The binder covers a mixed surface on a fungal DNA-directed RNA polymerase subunit: a helical stretch carrying charged and aromatic side chains, and the largely hydrophobic strands and loops beside it. It is a 68-residue minibinder with two helices.

Target sequence: MFFLKDLSLNLTLHPSFFGPQMDQYLREKLLSDVEGTCTGQFGYIVCVLDSMNIDVGKGRIIPSTGMAEFEVKYRAVVWKPFKGEVVDAVVTTVNKMGFFADVGPLSVFVSTHLIPSDMKFNPSANPPAYVSPDENIEKGSRVRLKIVGTRTDVNEIYAIGSIKEDYLGPSPM

Starting binder sequence: SVAERLFELVRRYREKRRRFQKEMDEIVANSSGDDPETDRKLLRILRKMRRLHARFIRKLEEELAELQ

Predicted structure:
Amino acid sequence: MFFLKDLSLNLTLHPSFFGPQMDQYLREKLLSDVEGTCTGQFGYIVCVLDSMNIDVGKGRIIPSTGMAEFEVKYRAVVWKPFKGEVVDAVVTTVNKMGFFADVGPLSVFVSTHLIPSDMKFNPSANPPAYVSPDENIEKGSRVRLKIVGTRTDVNEIYAIGSIKEDYLGPSPM
Amino acid sequence: SVAERLFELVRRYREKRRRFQKEMDEIVANSSGDDPETDRKLLRILRKMRRLHARFIRKLEEELAELQ
């Protein structure tokens, strides 16, 4: 799910960027440092909002380096997977244990036990696939899956999914 | 789906942003110091990055409104 979050961090800026454009460099440093990063608490930082005031705190010089340190407050769009959420994913890896699929920045594992029993693993397919009379799941397939479990770490989120319900599995396209 | 379109939009935005950042890094690396031409090149890229971000946020807000 996507959320708006007010966040802060301390940024450092090299003295070569001091001057009349310092605010612009500081903004680009913020985006570079936070966009696409993951925390277990807030999930993935999707983007910093440009329509928001980026509250640039007063800077101080770090004596040992000469760099300026700023407390920067910003608003961001974050994304975090939730148990029970139905999402669209693209399959990346298929093997006899199940398959992996990506939901944006998240990799989701779907075990063979969470694949409909009429879909059989065919290791002789090129690429390897789970197949039924009507459907095929291979690397690059678009699938709709339900998140059945998540585990959060400091800088990572792990997820497991299921396609074992009527509206789940290979999607038209 | 809205989420799928949004993540694709994010991917394209980040790729374009990475290219601008690399261009800025190259300009800084080729600079012999503080000179007006280098400053003008960097400012031009910063303006392009700002416009890119504004367009991306506008499109992202449109996609998020469909989730509401």

All structures and binding effects here are computed, not measured, and may be mistaken. Each step mutates the parent, the best binder so far, and is compared with it.

What happens with glycine in place of Arg17, arginine in place of Ala54 and leucine in place of Ile57? Arg17, in the first helix, forms a salt bridge with the target's Glu28 and touches its Leu31. In the second helix, Ala54 has no steady partner, while Ile57 meets the target's Cys47 and Leu49. The combination is predicted to impair binding severely, and the parent stays. No reliable complex emerges. Glycine removes the salt bridge and may loosen the helix, but no mutation is isolated.

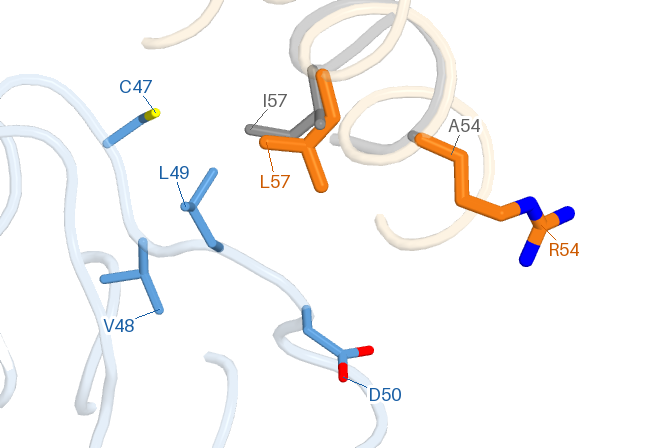
Leucine replaces Ile57 and arginine replaces Ala54 near target Cys47 to Asp50, with old side chains gray, new ones orange and target residues blue. Dashes in these pictures mark polar contacts in a single prediction; the text counts only contacts that most of the models share.

How does the binder fare with tyrosine in place of both Leu46 and Ile57? Leu46, in the second helix, lies against the target's Tyr25 and Glu28, and Ile57 against its Cys47 and Leu49. The pair is expected to hurt and is dropped. The binder's placement becomes uncertain, perhaps because one or both rings are too bulky.

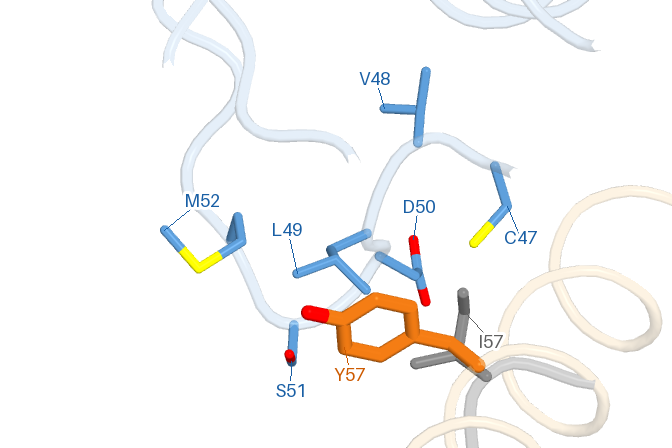
Tyrosine replaces Ile57 near target Cys47 to Met52, overlaid on the parent's pose.

What about leucine in place of Glu4 and arginine in place of His53? Glu4 pairs with the target's Arg142 but sits near its like-charged Asp88. His53, in the second helix, touches target Leu31 and hydrogen-bonds to the Val48 backbone. This step is predicted to be beneficial and becomes the parent. Leu4 rests against Asp88, while Arg53 keeps the histidine's contacts and adds salt bridges to target Glu35 and Asp50. Relieved repulsion and new charge pairing could both contribute.

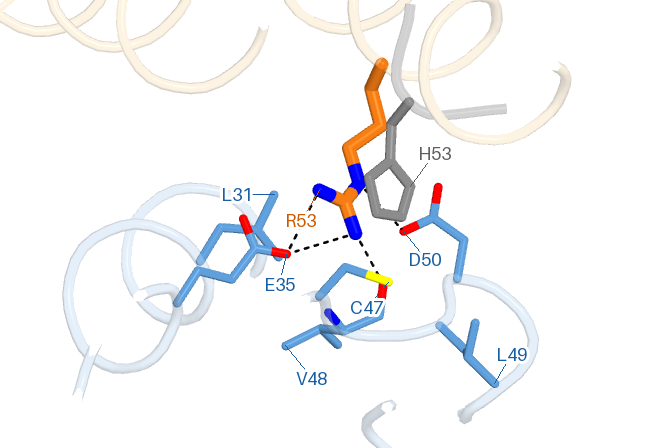
Arginine replaces His53 near target Leu31, Glu35, Val48 and Asp50.

What does glutamine in place of Leu42 do? This second-helix leucine only grazes the target's Tyr25. The mutation is predicted to be neutral and is not kept. Glutamine makes equally little contact, suggesting that this edge position contributes little.

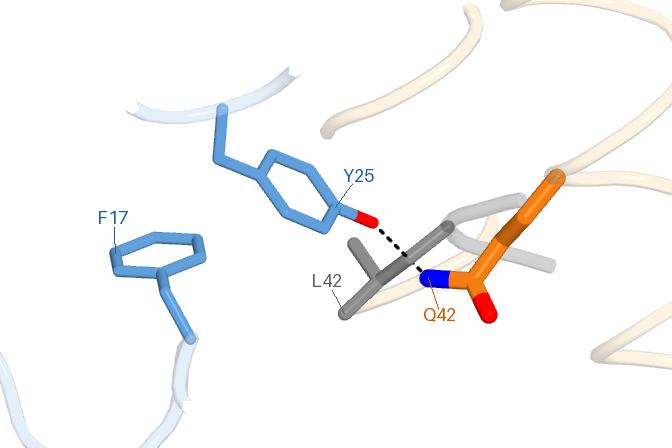
Glutamine replaces Leu42 near target Phe17 and Tyr25.

What follows from methionine in place of Phe7, lysine in place of Leu46 and glutamine in place of Phe56? Phe7, in the first helix, nestles among the target's Phe2, Trp79, Val103, Gly104 and Pro105. Leu46 now meets target Gln24 and Tyr25, and Phe56 covers target Cys47. The set is predicted to be strongly deleterious and is discarded. It yields no dependable binding geometry, plausibly because several hydrophobic contacts change at once.

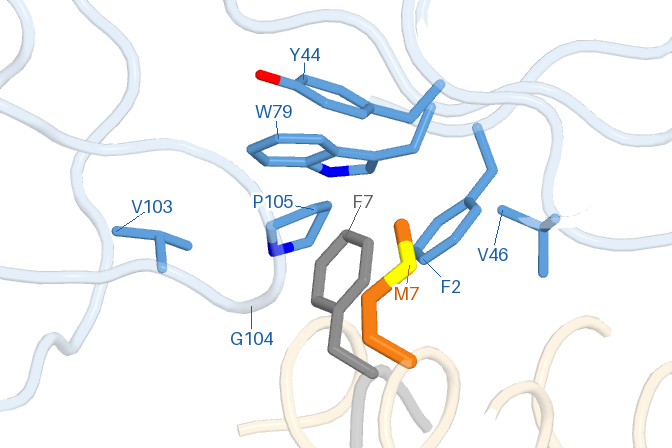
Methionine replaces Phe7 near target Phe2, Trp79 and Pro105.

And alanine in place of Phe7, alone? The ring occupies that same hydrophobic patch around the target's Trp79. This is expected to hurt badly, so Phe7 stays. The model cannot settle on a complex. A methyl group presumably leaves the patch unfilled, marking position 7 as an anchor.

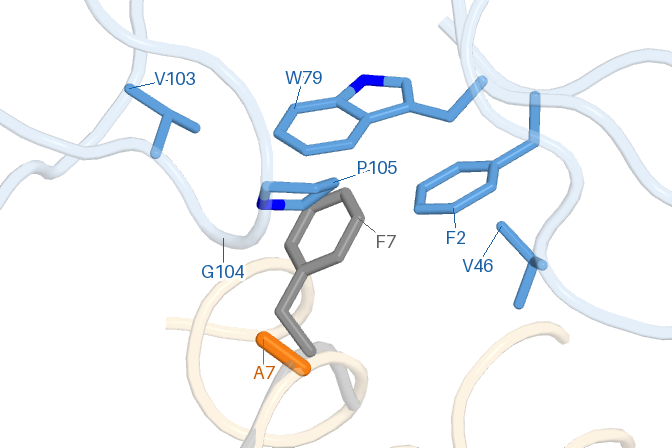
Alanine replaces Phe7 near target Phe2, Trp79 and Pro105.

What comes of tyrosine in place of Met49, asparagine in place of Arg50 and phenylalanine in place of Leu67? These second-helix residues touch the target's Glu28, Gln24 and Phe2, respectively. Together the mutations are predicted to be very harmful, and none is kept. Without a trustworthy structure, the contacts cannot explain why.

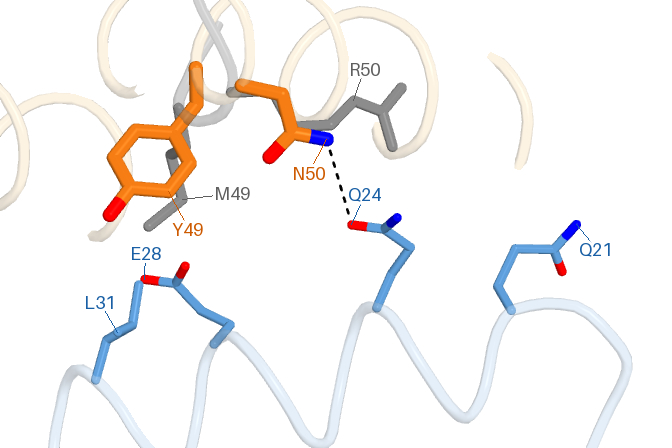
Tyrosine replaces Met49 and asparagine replaces Arg50 near target Gln24 and Glu28.

How about glutamine in place of Arg17, glutamate in place of Phe56 and phenylalanine in place of Leu60? Arg17 pairs with the target's Glu28, while Phe56 and Leu60 both lie against its Cys47. The step is predicted to impair binding greatly and is set aside. No clear binding mode remains. A lost salt bridge, a charge on a hydrophobic strand or crowding could each be responsible.

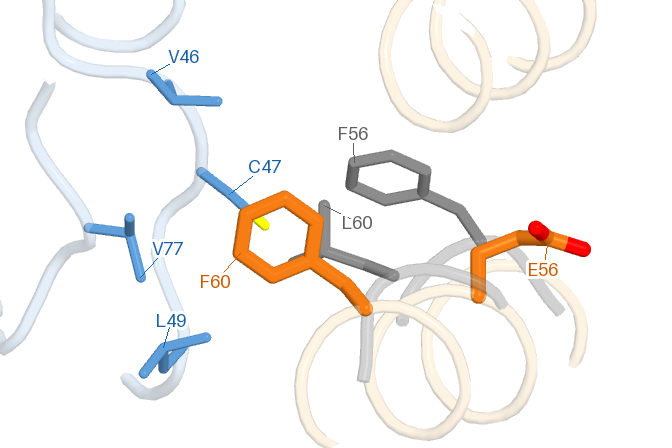
Phenylalanine replaces Leu60 and glutamate replaces Phe56 near target Val46, Cys47 and Leu49.

What is the effect of alanine in place of Arg53? The arginine bridges the target's Glu35 and Asp50, touches its Leu31 and bonds to its Val48 backbone. The mutation is predicted to be highly deleterious, so arginine remains. The variant has no reliable placement, probably because alanine can supply neither the reach nor the polar bonds.

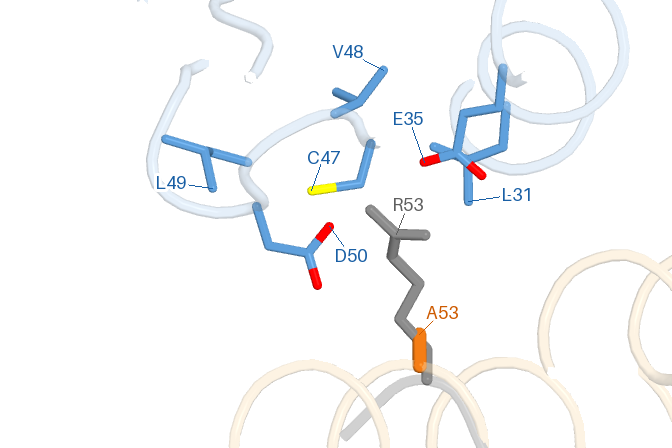
Alanine replaces Arg53 near target Leu31, Glu35 and Asp50, overlaid on the parent's pose.

What happens with phenylalanine in place of Leu42? The leucine sits at the fringe of the target's Tyr25. The mutation is expected to hurt and is left behind. Phe42 does press against Tyr25, but the binder's Leu46 loses its contact there, so the ring may simply displace a useful neighbor.

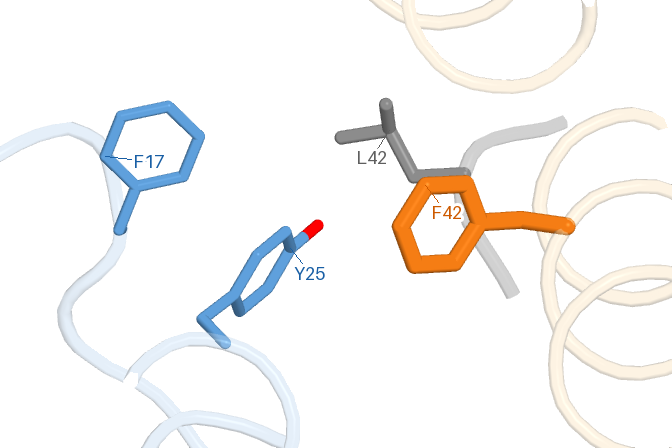
Phenylalanine replaces Leu42 near target Phe17 and Tyr25.

What about methionine in place of Phe7, glycine in place of Arg14 and isoleucine in place of Leu64? Phe7 fills the target's Trp79 patch, whereas Arg14 only brushes its Glu35 and Gly36, and Leu64 its Val77. The trio is predicted to be severely harmful and is dropped. No convincing complex forms. Losing the anchoring ring is a likely cause, though glycine could also weaken the first helix.

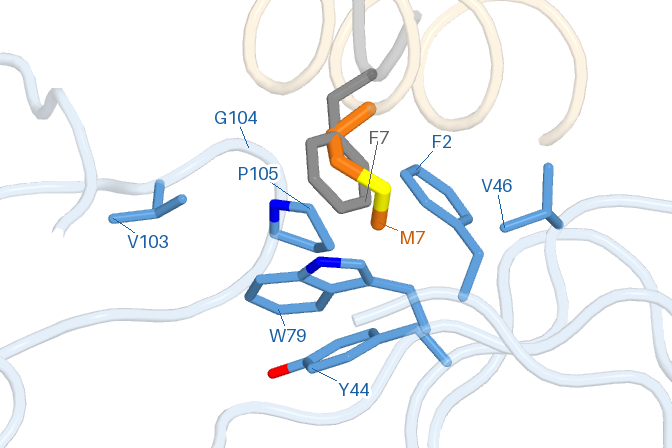
Methionine replaces Phe7 near target Phe2, Tyr44 and Trp79.

How do isoleucine in place of Arg14 and phenylalanine in place of Met24 fare? In the first helix, Arg14 skims the target's Glu35 and Gly36, and Met24 its Tyr25. The pair is predicted to be harmless but no better, so the parent stands. Ile14 sits more closely against the same partners, and Phe24 meets target Phe17 and Tyr25. Lost contacts between both binder ends and target Phe2 may offset these gains.

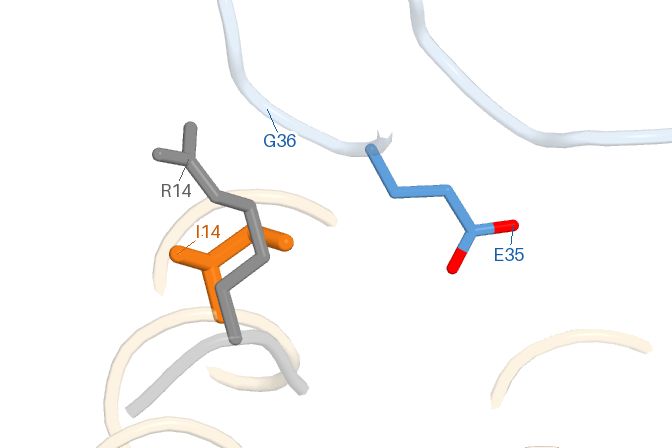
Isoleucine replaces Arg14 near target Glu35 and Gly36.

What does tryptophan in place of Tyr13 do? This first-helix tyrosine lightly touches the target's Leu31 and Glu35. The mutation is predicted to impair binding and is not adopted. Tryptophan hardly reaches Glu35, and the binder's Arg17 trades its bonds with target Glu28 for a salt bridge to Glu35, possibly a poorer arrangement.

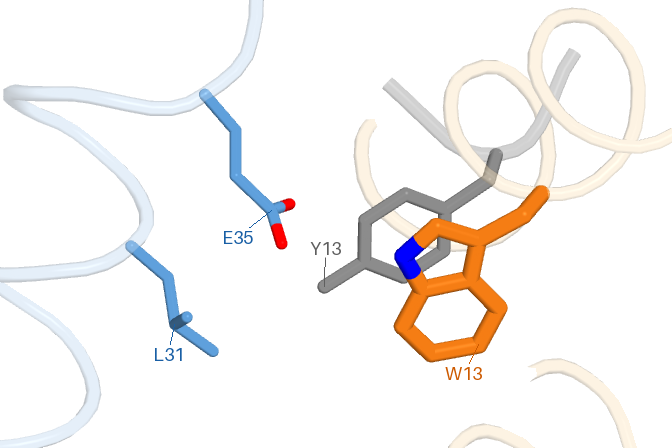
Tryptophan replaces Tyr13 near target Leu31 and Glu35.

And tryptophan in place of Phe7? The phenylalanine lies between the target's Phe2, Trp79 and the Val103 to Pro105 stretch. This mutation is predicted to improve binding and gives the new parent. Trp7 keeps most of those partners and reaches target Val46, so the larger ring probably fills the patch better. The binder's Tyr13 also regains a hydrogen bond to target Glu35 that it had in the starting design.

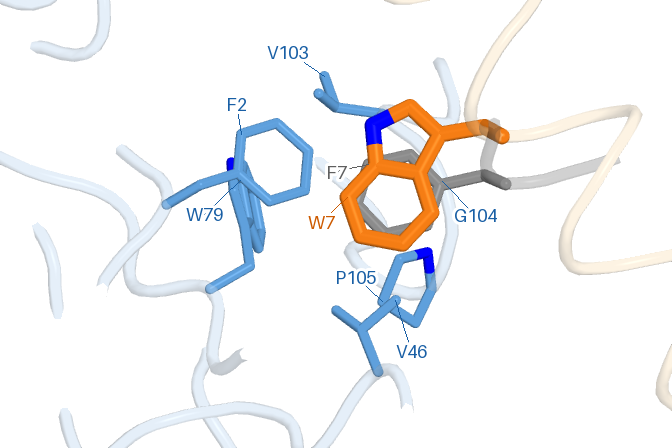
Tryptophan replaces Phe7 near target Phe2, Val46, Trp79 and Pro105.

What follows from phenylalanine in place of Tyr13? The tyrosine now hydrogen-bonds to the target's Glu35. The mutation is predicted to be deleterious, and tyrosine stays. Lacking the hydroxyl, Phe13 scarcely contacts Glu35. A wholly nonpolar ring may be a poor neighbor for this carboxylate.

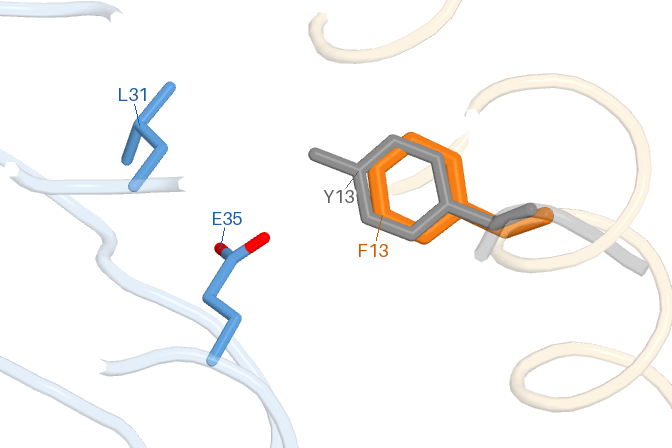
Phenylalanine replaces Tyr13 near target Leu31 and Glu35.

What about methionine in place of Leu46? In this parent, the leucine rests on the target's Tyr25 and Glu28. The mutation is expected to help and is carried forward. Met46 keeps both contacts and extends to target Gln24, suggesting that a flexible, unbranched hydrophobic chain follows this helix surface well.

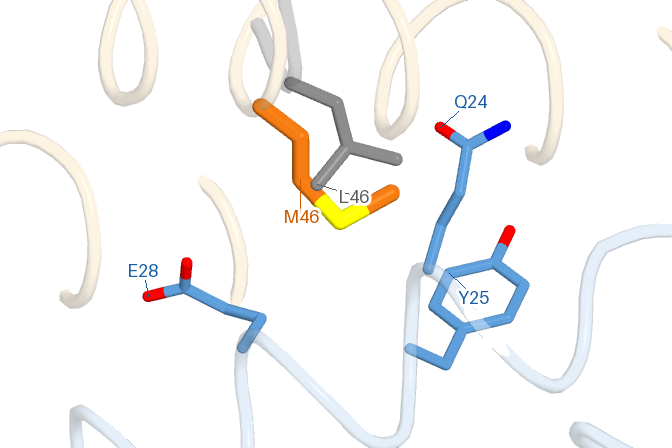
Methionine replaces Leu46 near target Gln24, Tyr25 and Glu28.

What comes of phenylalanine in place of Ala3, asparagine in place of Tyr13 and lysine in place of Arg18? Ala3 and Arg18, in the first helix, have no steady partners, while Tyr13 touches and hydrogen-bonds to the target's Glu35. The combination is predicted to be helpful and becomes the parent. Phe3 settles against target Phe2, Trp79 and Val103, and the binder's Trp7 exchanges Phe2 for Tyr44. Asn13 and Lys18 only graze target Glu35 and Ser32, respectively. Fuller coverage of the hydrophobic patch is a plausible reason, but Phe3 is not tested alone.

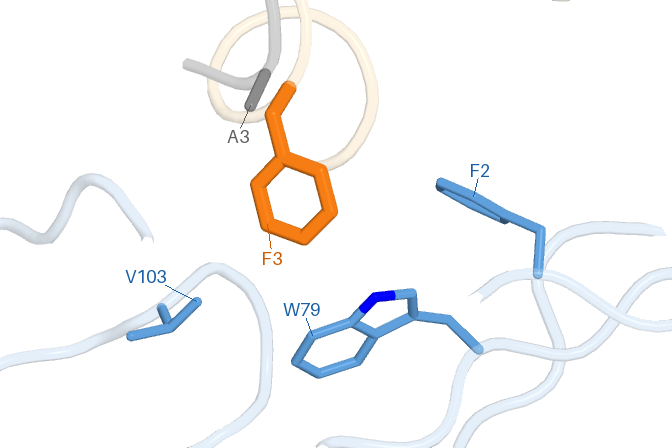
Phenylalanine replaces Ala3 near target Phe2, Trp79 and Val103.

How does the binder fare with arginine in place of Ser1 and alanine in place of Trp7? The terminal Ser1 hydrogen-bonds to the target's Asp88, and Trp7 lies among its Tyr44, Val46, Trp79, Gly104 and Pro105. The pair is predicted to be very harmful and is rejected. No dependable complex results, echoing the earlier alanine at position 7, although Arg1 may contribute.

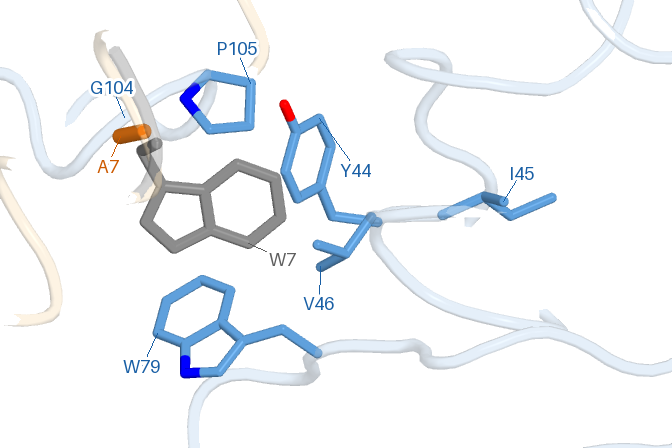
Alanine replaces Trp7 near target Tyr44, Val46, Trp79 and Pro105.

The best design carries Phe3, Leu4, Trp7, Asn13, Lys18, Met46 and Arg53. It has a confidently modelled interface and is predicted to bind far better than the start.

Final binder sequence: SVFLRLWELVRRNREKRKRFQKEMDEIVANSSGDDPETDRKLLRIMRKMRRLRARFIRKLEEELAELQ

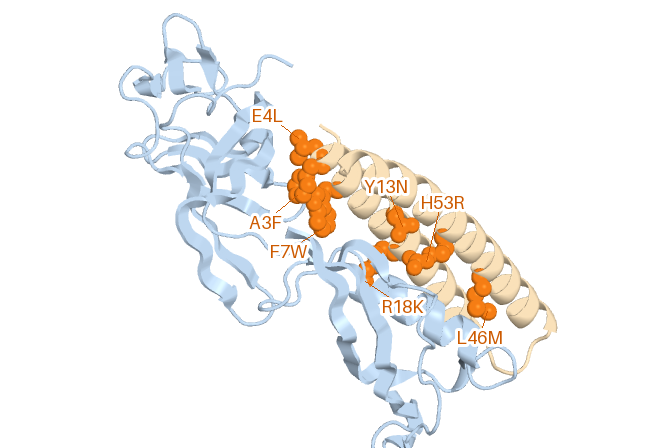
The whole final complex, with the target pale blue, the binder pale orange and side chains that differ from the start as orange spheres.

Against this target, the predictions favor a large aromatic at binder position 7, preferably tryptophan, on the patch around target Trp79. They also favor arginine at 53, between target Glu35 and Asp50, and methionine at 46, along the target helix. Evidence from combined mutations more tentatively supports phenylalanine at 3, leucine at 4 beside target Asp88, arginine at 17 facing target Glu28, and hydrophobic residues at 56 and 60 over target Cys47. The predictions argue against alanine at 7 or 53, phenylalanine at 42, and tryptophan or phenylalanine at 13, where polar tyrosine or asparagine appears acceptable.